The starting design is an 89-residue helical minibinder that lays its second and third helices across a bacterial ribose-5-phosphate isomerase.

Target sequence: MKSQKLKVYLGADHRGYELKESIAGWLFEWGYEFTDLGASYLDPKDDYTVYAERVASIVAETKGSLGILLCGSGVGVDVVANKMDGVRASIGKSPAQVKAGRNDDDMNVLVIAAGYTKENEAKEMVKVFLETNFAGKARHKKRLEDIKRLEANN

Starting binder sequence: GLEAFREALKKLNLKGRLAMAYFLLALRDENAAEIARLAKESEKHAAAVAERKKILRLIDVAFDEVLRAIREEKRRRKRRSRGGGRRRR

Backbone model:
Amino acid sequence: MKSQKLKVYLGADHRGYELKESIAGWLFEWGYEFTDLGASYLDPKDDYTVYAERVASIVAETKGSLGILLCGSGVGVDVVANKMDGVRASIGKSPAQVKAGRNDDDMNVLVIAAGYTKENEAKEMVKVFLETNFAGKARHKKRLEDIKRLEANN
Amino acid sequence: GLEAFREALKKLNLKGRLAMAYFLLALRDENAAEIARLAKESEKHAAAVAERKKILRLIDVAFDEVLRAIREEKRRRKRRSRGGGRRRR
């Protein structure tokens, strides 16, 4: 019997809020355990930094967990998330690119540019993000160790 | 209140701060689920929903503070690790 379960953490500012709510609905429908770290309501004056910090911080500390962050362009939450050691965040461009990021680089935070991503494509990106595992090839593991070395020396 | 919470947080090590973060996440999830349940009968429970939303905001304030405290501790450990070979003998 496996005791590990996938944990998913969501966050979005006002520009990603509606899509985040759709994602939460899909996660519930698909049966994933998740925690919505905000925004809890549409707040036109909020800052993406708060939500990116929450998601990235807890993903960094929770082995096997994944995060999904949204803002308008994706750039701000992506930058903030990658400041946290152990986080590998990237803006999703397509389901295929997201699958590769999971497979090859153990991407653990998917960033969605809500202002530039259609809902149906976001749904497919989230689906493959959650369904795809890190392949664990030796060459890819070596790259992750290189990243850890860079983080240790910052 | 928040004052007592902040005093307790200062005394916790990294393991304790992580445990508090997970506790606050669980508490947050319970309150969010209750808000969703009550909202299905929305007009009947408007006051209860409003009160639960206040609790959720307080949990978020506390959670953000715990995360900052975790990062401060991790930064301190990282600095100690990198500077360890240069200490006075």

From binder helix 2, L18, Y22 and L25 cover the area around target I58, E61 and T62, while R28 and D29 reach the strand carrying target T35 and D36. On helix 3, D60, F63, D64 and L67 gather around target R54. Further along, binder R71, K74 and K78 form salt bridges with target E53, E61 and D85, respectively, and R82 meets the target's C-terminus. All structures and outcomes here are computed, and none has been checked by experiment.

With L14F/L25I, the predicted interaction with the target benefits. Binder L25 rests only against target I58, whereas I25 also reaches Y9 and T35, so the beta-branched shape may fit better between the target's helix and strands. F14 grazes target E61, where L14 has no lasting contact, and binder Y22 gains packing against T62. Either replacement could be responsible, and both are carried forward.

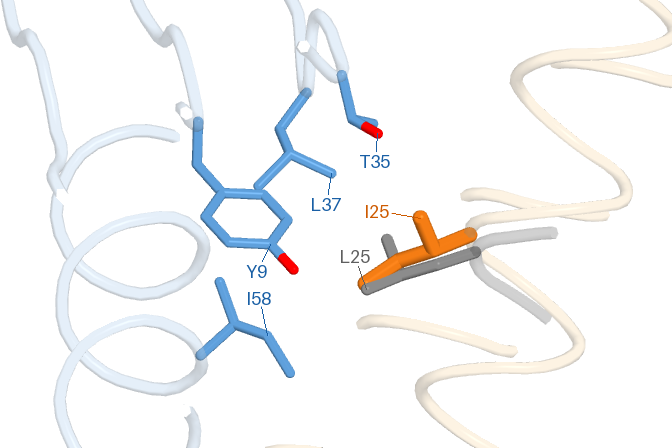
Binder L25I beside target Y9, T35, L37 and I58, with the old side chain gray, the new one orange and target residues blue. These views use one predicted model apiece and draw its polar contacts as dashes; only those that persist from model to model count as bonds in the text.

Predicted affinity following F14S/R71L/R86K turns out lower than for the best design so far. Binder L71 still leans on target M84 but cannot keep the salt bridge to E53. S14 gives up the light touch on target E61, and binder K74 loses its packing there too. Position 86 makes no stable contact either way. The missing charge pair is a plausible cause, though it is not isolated.

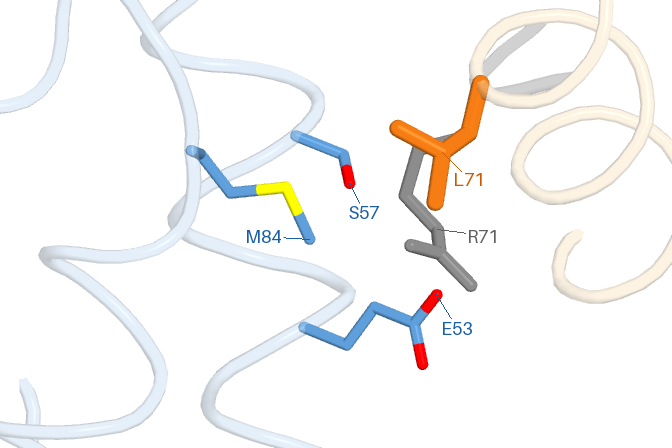
Binder R71L with target E53, S57 and M84.

The I25T/I70V/R82H variant shows much poorer modelled binding. Binder T25 only brushes target Y9, T35 and L37 and no longer rests on I58. The shorter V70 hardly reaches target E61, and H82 trades hydrogen bonds to the backbone of target A152, N153 and N154 for a faint contact with A152. A new salt bridge from binder D29 to target K7 does not compensate. Three sites loosen at once, so their shares are unknown.

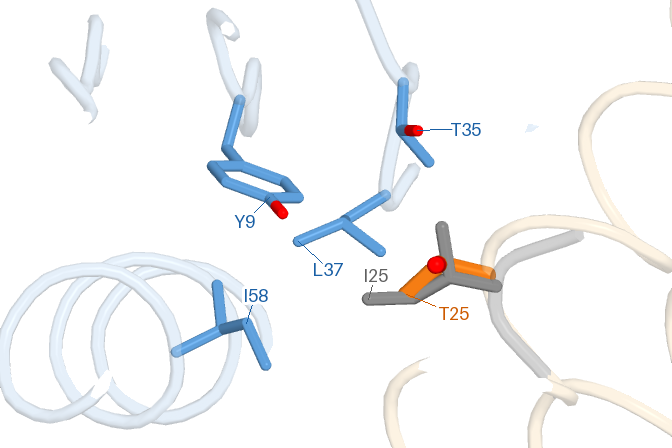
Binder I25T with target Y9, T35, L37 and I58.

The predicted interaction between the target and the F5H/R71Q variant suffers. Like leucine, glutamine at binder position 71 retains the contact with target M84 and loses the salt bridge to E53. Position 5, on helix 1, stays off the target, although it could affect the binder's fold. The two variants at 71 suggest that covering M84 is insufficient without a positive charge for E53, though each carries other replacements. L14F/L25I remains the best design so far.

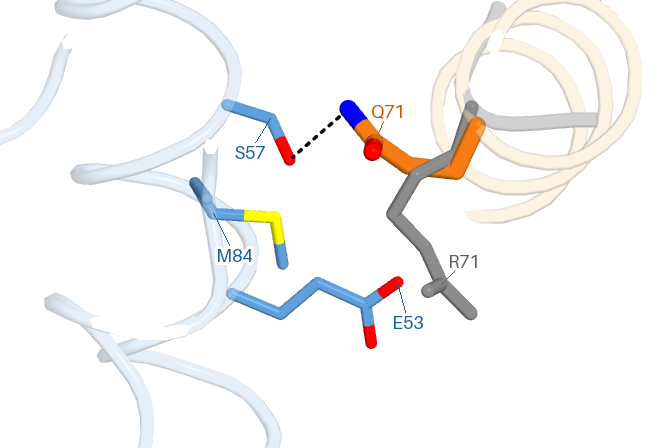
Binder R71Q with target E53, S57 and M84.

Computed affinity following K74Y turns out far lower. Binder K74 both lies against target E61 and forms a salt bridge with it. With tyrosine, the binder has no reliable placement on the target, so there are no new contacts to read. This lone replacement does single out position 74, where a bulky neutral ring seems a poor substitute for a flexible cation.

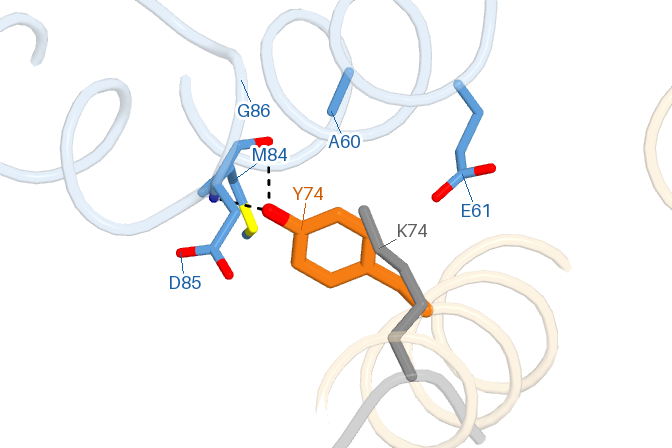
Binder K74Y with target A60, E61, M84, D85 and G86.

The K74M/R89K variant shows much poorer predicted binding, again without a trustworthy pose. Binder R89 sits in the terminal loop with no lasting target contact, and lysine preserves its charge, so suspicion falls on K74M. Methionine is roughly as long and flexible as lysine, which suggests that both replacements at 74 suffer from losing the charge that faces target E61.

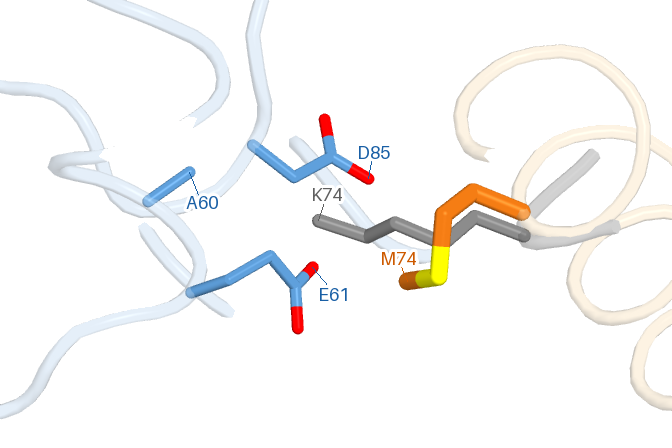
Binder K74M with target A60, E61 and D85.

The modelled interaction between the target and the I25R variant suffers badly. Binder I25 nestles among target Y9, T35 and I58, and with arginine no dependable complex emerges. A long charged side chain is probably hard to accommodate in this snug, largely nonpolar site, where it would have to shed water without an obvious compensating partner.

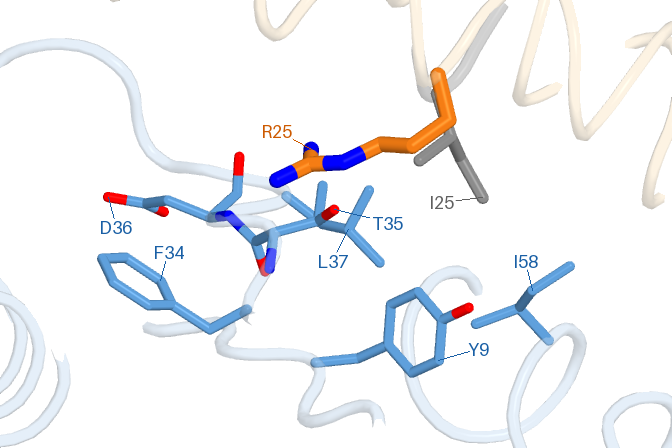
Binder I25R laid onto the earlier design's pose, with target Y9, T35, L37 and I58.

Expected affinity following D60Q/I70L/R82K turns out far lower. In the best design so far, binder D60 forms a salt bridge with target R54, I70 rests on E61, and R82 hydrogen-bonds to the target's C-terminal backbone. The variant's pose is too uncertain to show which contacts survive. Neutralizing a partner of R54 could matter, but so could reshaping position 70 or changing 82.

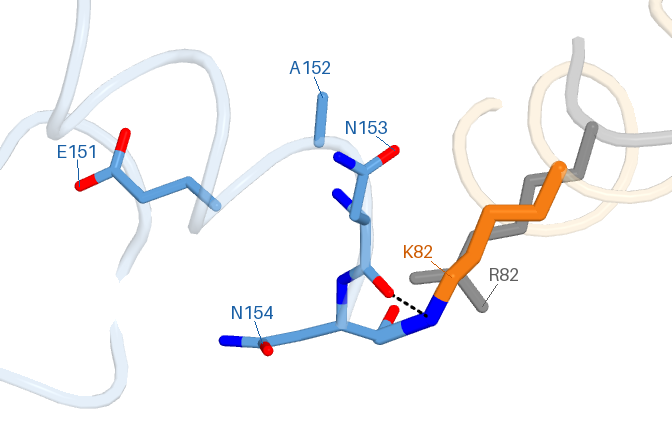
Binder R82K with target E151, A152, N153 and N154.

The L18N/D64W variant shows much poorer computed binding and cannot be placed with confidence. Binder L18 normally lies against target E61, and D64 is the other acidic partner of target R54. Asparagine makes a packing residue polar, while tryptophan swaps a small anion for a large ring. Either could plausibly disrupt the interface.

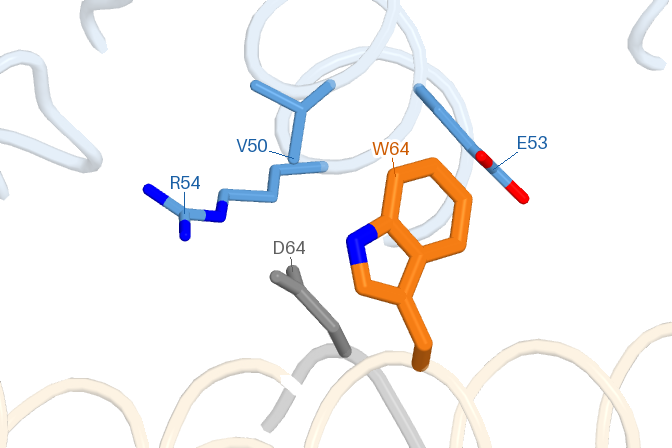
Binder D64W with target V50, E53 and R54.

With R82L, the predicted interaction with the target benefits. Binder R82 hydrogen-bonds to the backbone of target A152, N153 and N154, whereas L82 merely grazes A152, so the contacts do not explain the gain. Those hydrogen bonds appear dispensable, which makes their loss a weak explanation for the earlier variants containing R82H or R82K. The best design so far becomes L14F/L25I/R82L.

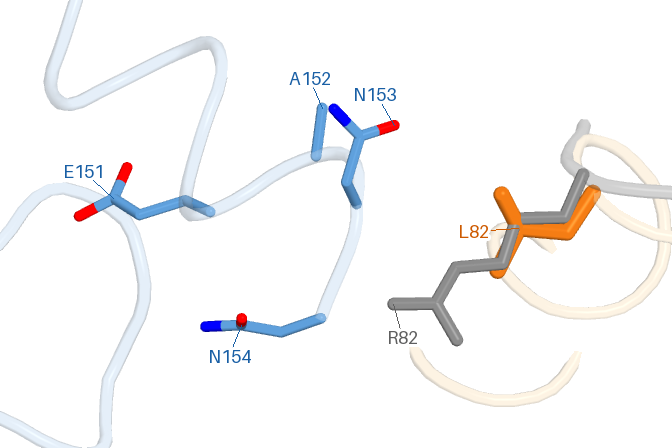
Binder R82L with target E151, A152, N153 and N154.

Modelled affinity following A32R/R57E turns out far lower. Binder A32, on helix 2, has no persistent target contact. R32 reaches target D36 and forms a salt bridge, but also comes near the like charge of target K20. Binder position 57 does not engage the target before or after its charge reversal, and this variant alone cannot separate the two replacements.

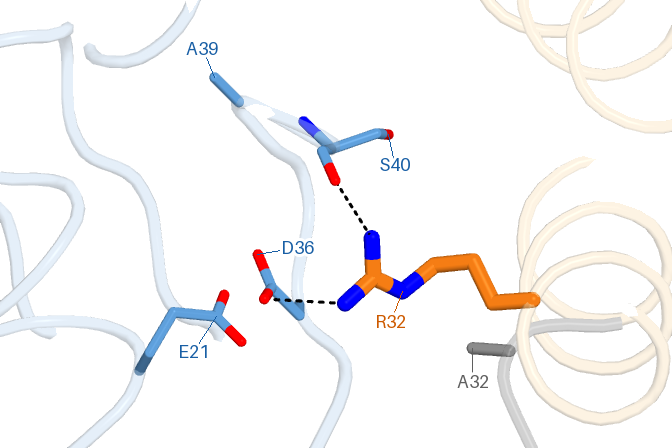
Binder A32R with target E21, D36, A39 and S40.

The A32R variant on its own shows much poorer predicted binding, so R57E is not needed for a large drop. R32 again pairs with target D36, but binder D29 loses its packing on target T35, and binder D60 loses its salt bridge to R54. One reading is that accommodating the arginine disturbs the rest of the interface. A new salt bridge has to be weighed against what changes around it.

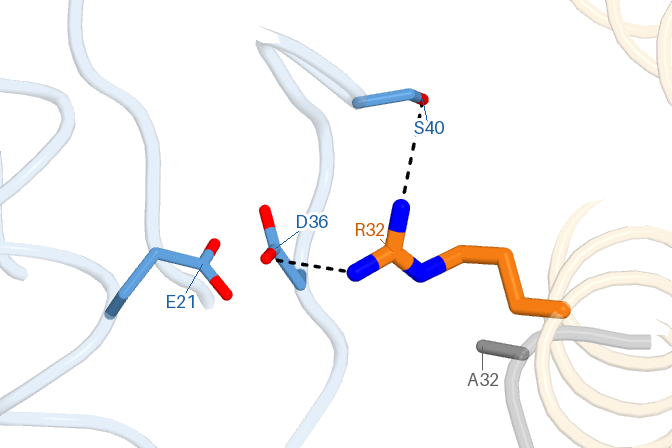
Binder A32R with target E21, D36 and S40.

The computed interaction between the target and the K15P/A32R variant suffers, though less severely. Binder R32 pairs with target D36, sits near K20 and adds a hydrogen bond to the backbone of S40. Binder position 15 has no stable target contact as either residue. Proline might alter helix 2, but the reason for the milder loss is unclear, and A32 stays.

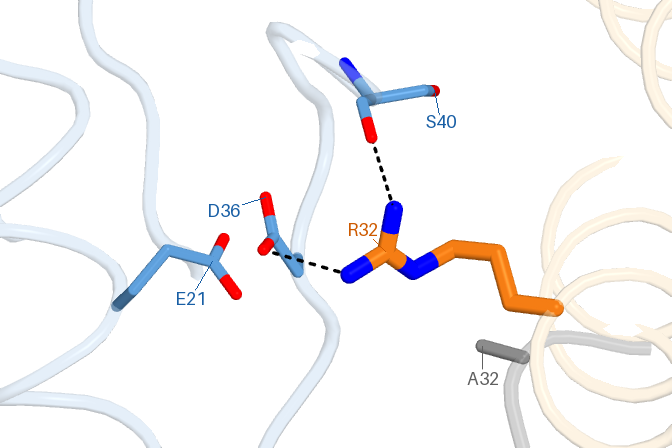
Binder A32R beside target E21, D36 and S40.

Predicted affinity following Y22M turns out far lower, with no reliable pose. Binder Y22 hydrogen-bonds to target T62 and the backbone of E61. Methionine offers neither the hydroxyl nor the rigid ring that positions it, so either feature, or both, may be needed here.

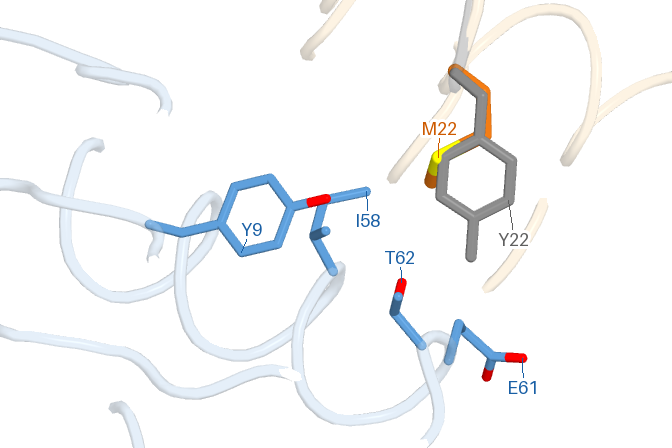
Binder Y22M with target Y9, I58, E61 and T62.

The K11R/K53R/A62L variant shows better modelled binding. Binder K53, on helix 3, has no lasting contact, whereas R53 hydrogen-bonds to the backbone of target S40, plausibly through arginine's longer reach. Meanwhile, binder R28 loses its hydrogen bond to S40, and R71 loses its packing on target E53 while keeping the salt bridge. R11 and L62 stay off the target but could influence the binder's fold, so the credit belongs to the set, and all three are kept.

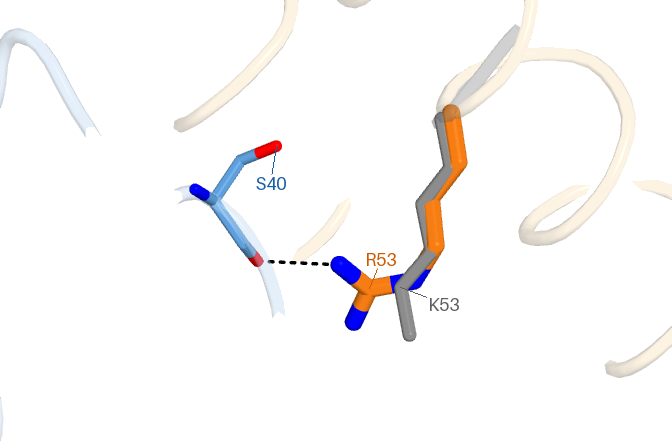
Binder K53R with target S40.

The best design overall is K11R/L14F/L25I/K53R/A62L/R82L, which has a confidently modelled interface and is predicted to bind far better than the start.

Final binder sequence: GLEAFREALKRLNFKGRLAMAYFLIALRDENAAEIARLAKESEKHAAAVAERRKILRLIDVLFDEVLRAIREEKRRRKRRSLGGGRRRR

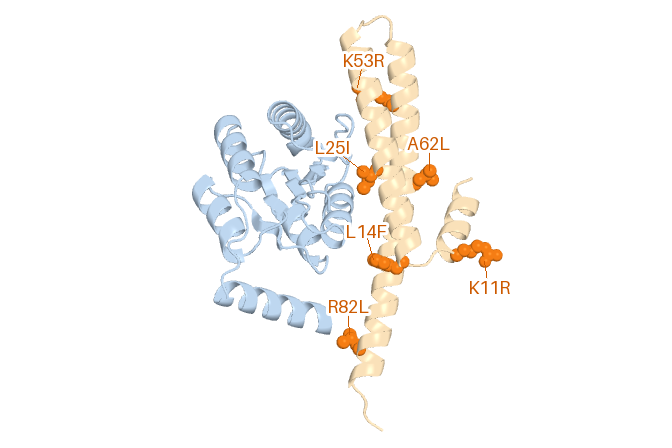
The final complex, with the target pale blue, the binder pale orange and side chains that differ from the start as orange spheres.

For this target, the predictions favor a nonpolar center bordered by matched charges. On binder helix 2, that means a compact hydrophobic residue such as I25 against target Y9, T35 and I58, and tyrosine at 22 for target T62, with F14 and L18 covering E61. On helix 3, F63 and L67 pack around target R54 and I58, although neither is varied here.

Among the charges, the strongest case is for lysine at binder 74, opposite target E61. Variants with several replacements also support R71 for target E53, acidic residues at 60 and 64 for target R54, and possibly arginine at 53 for the S40 backbone. Leucine is preferred to arginine at 82 despite making less contact. The predictions argue against arginine at 25, neutral residues at 74, methionine at 22 and arginine at 32, even though the last of these gains a salt bridge.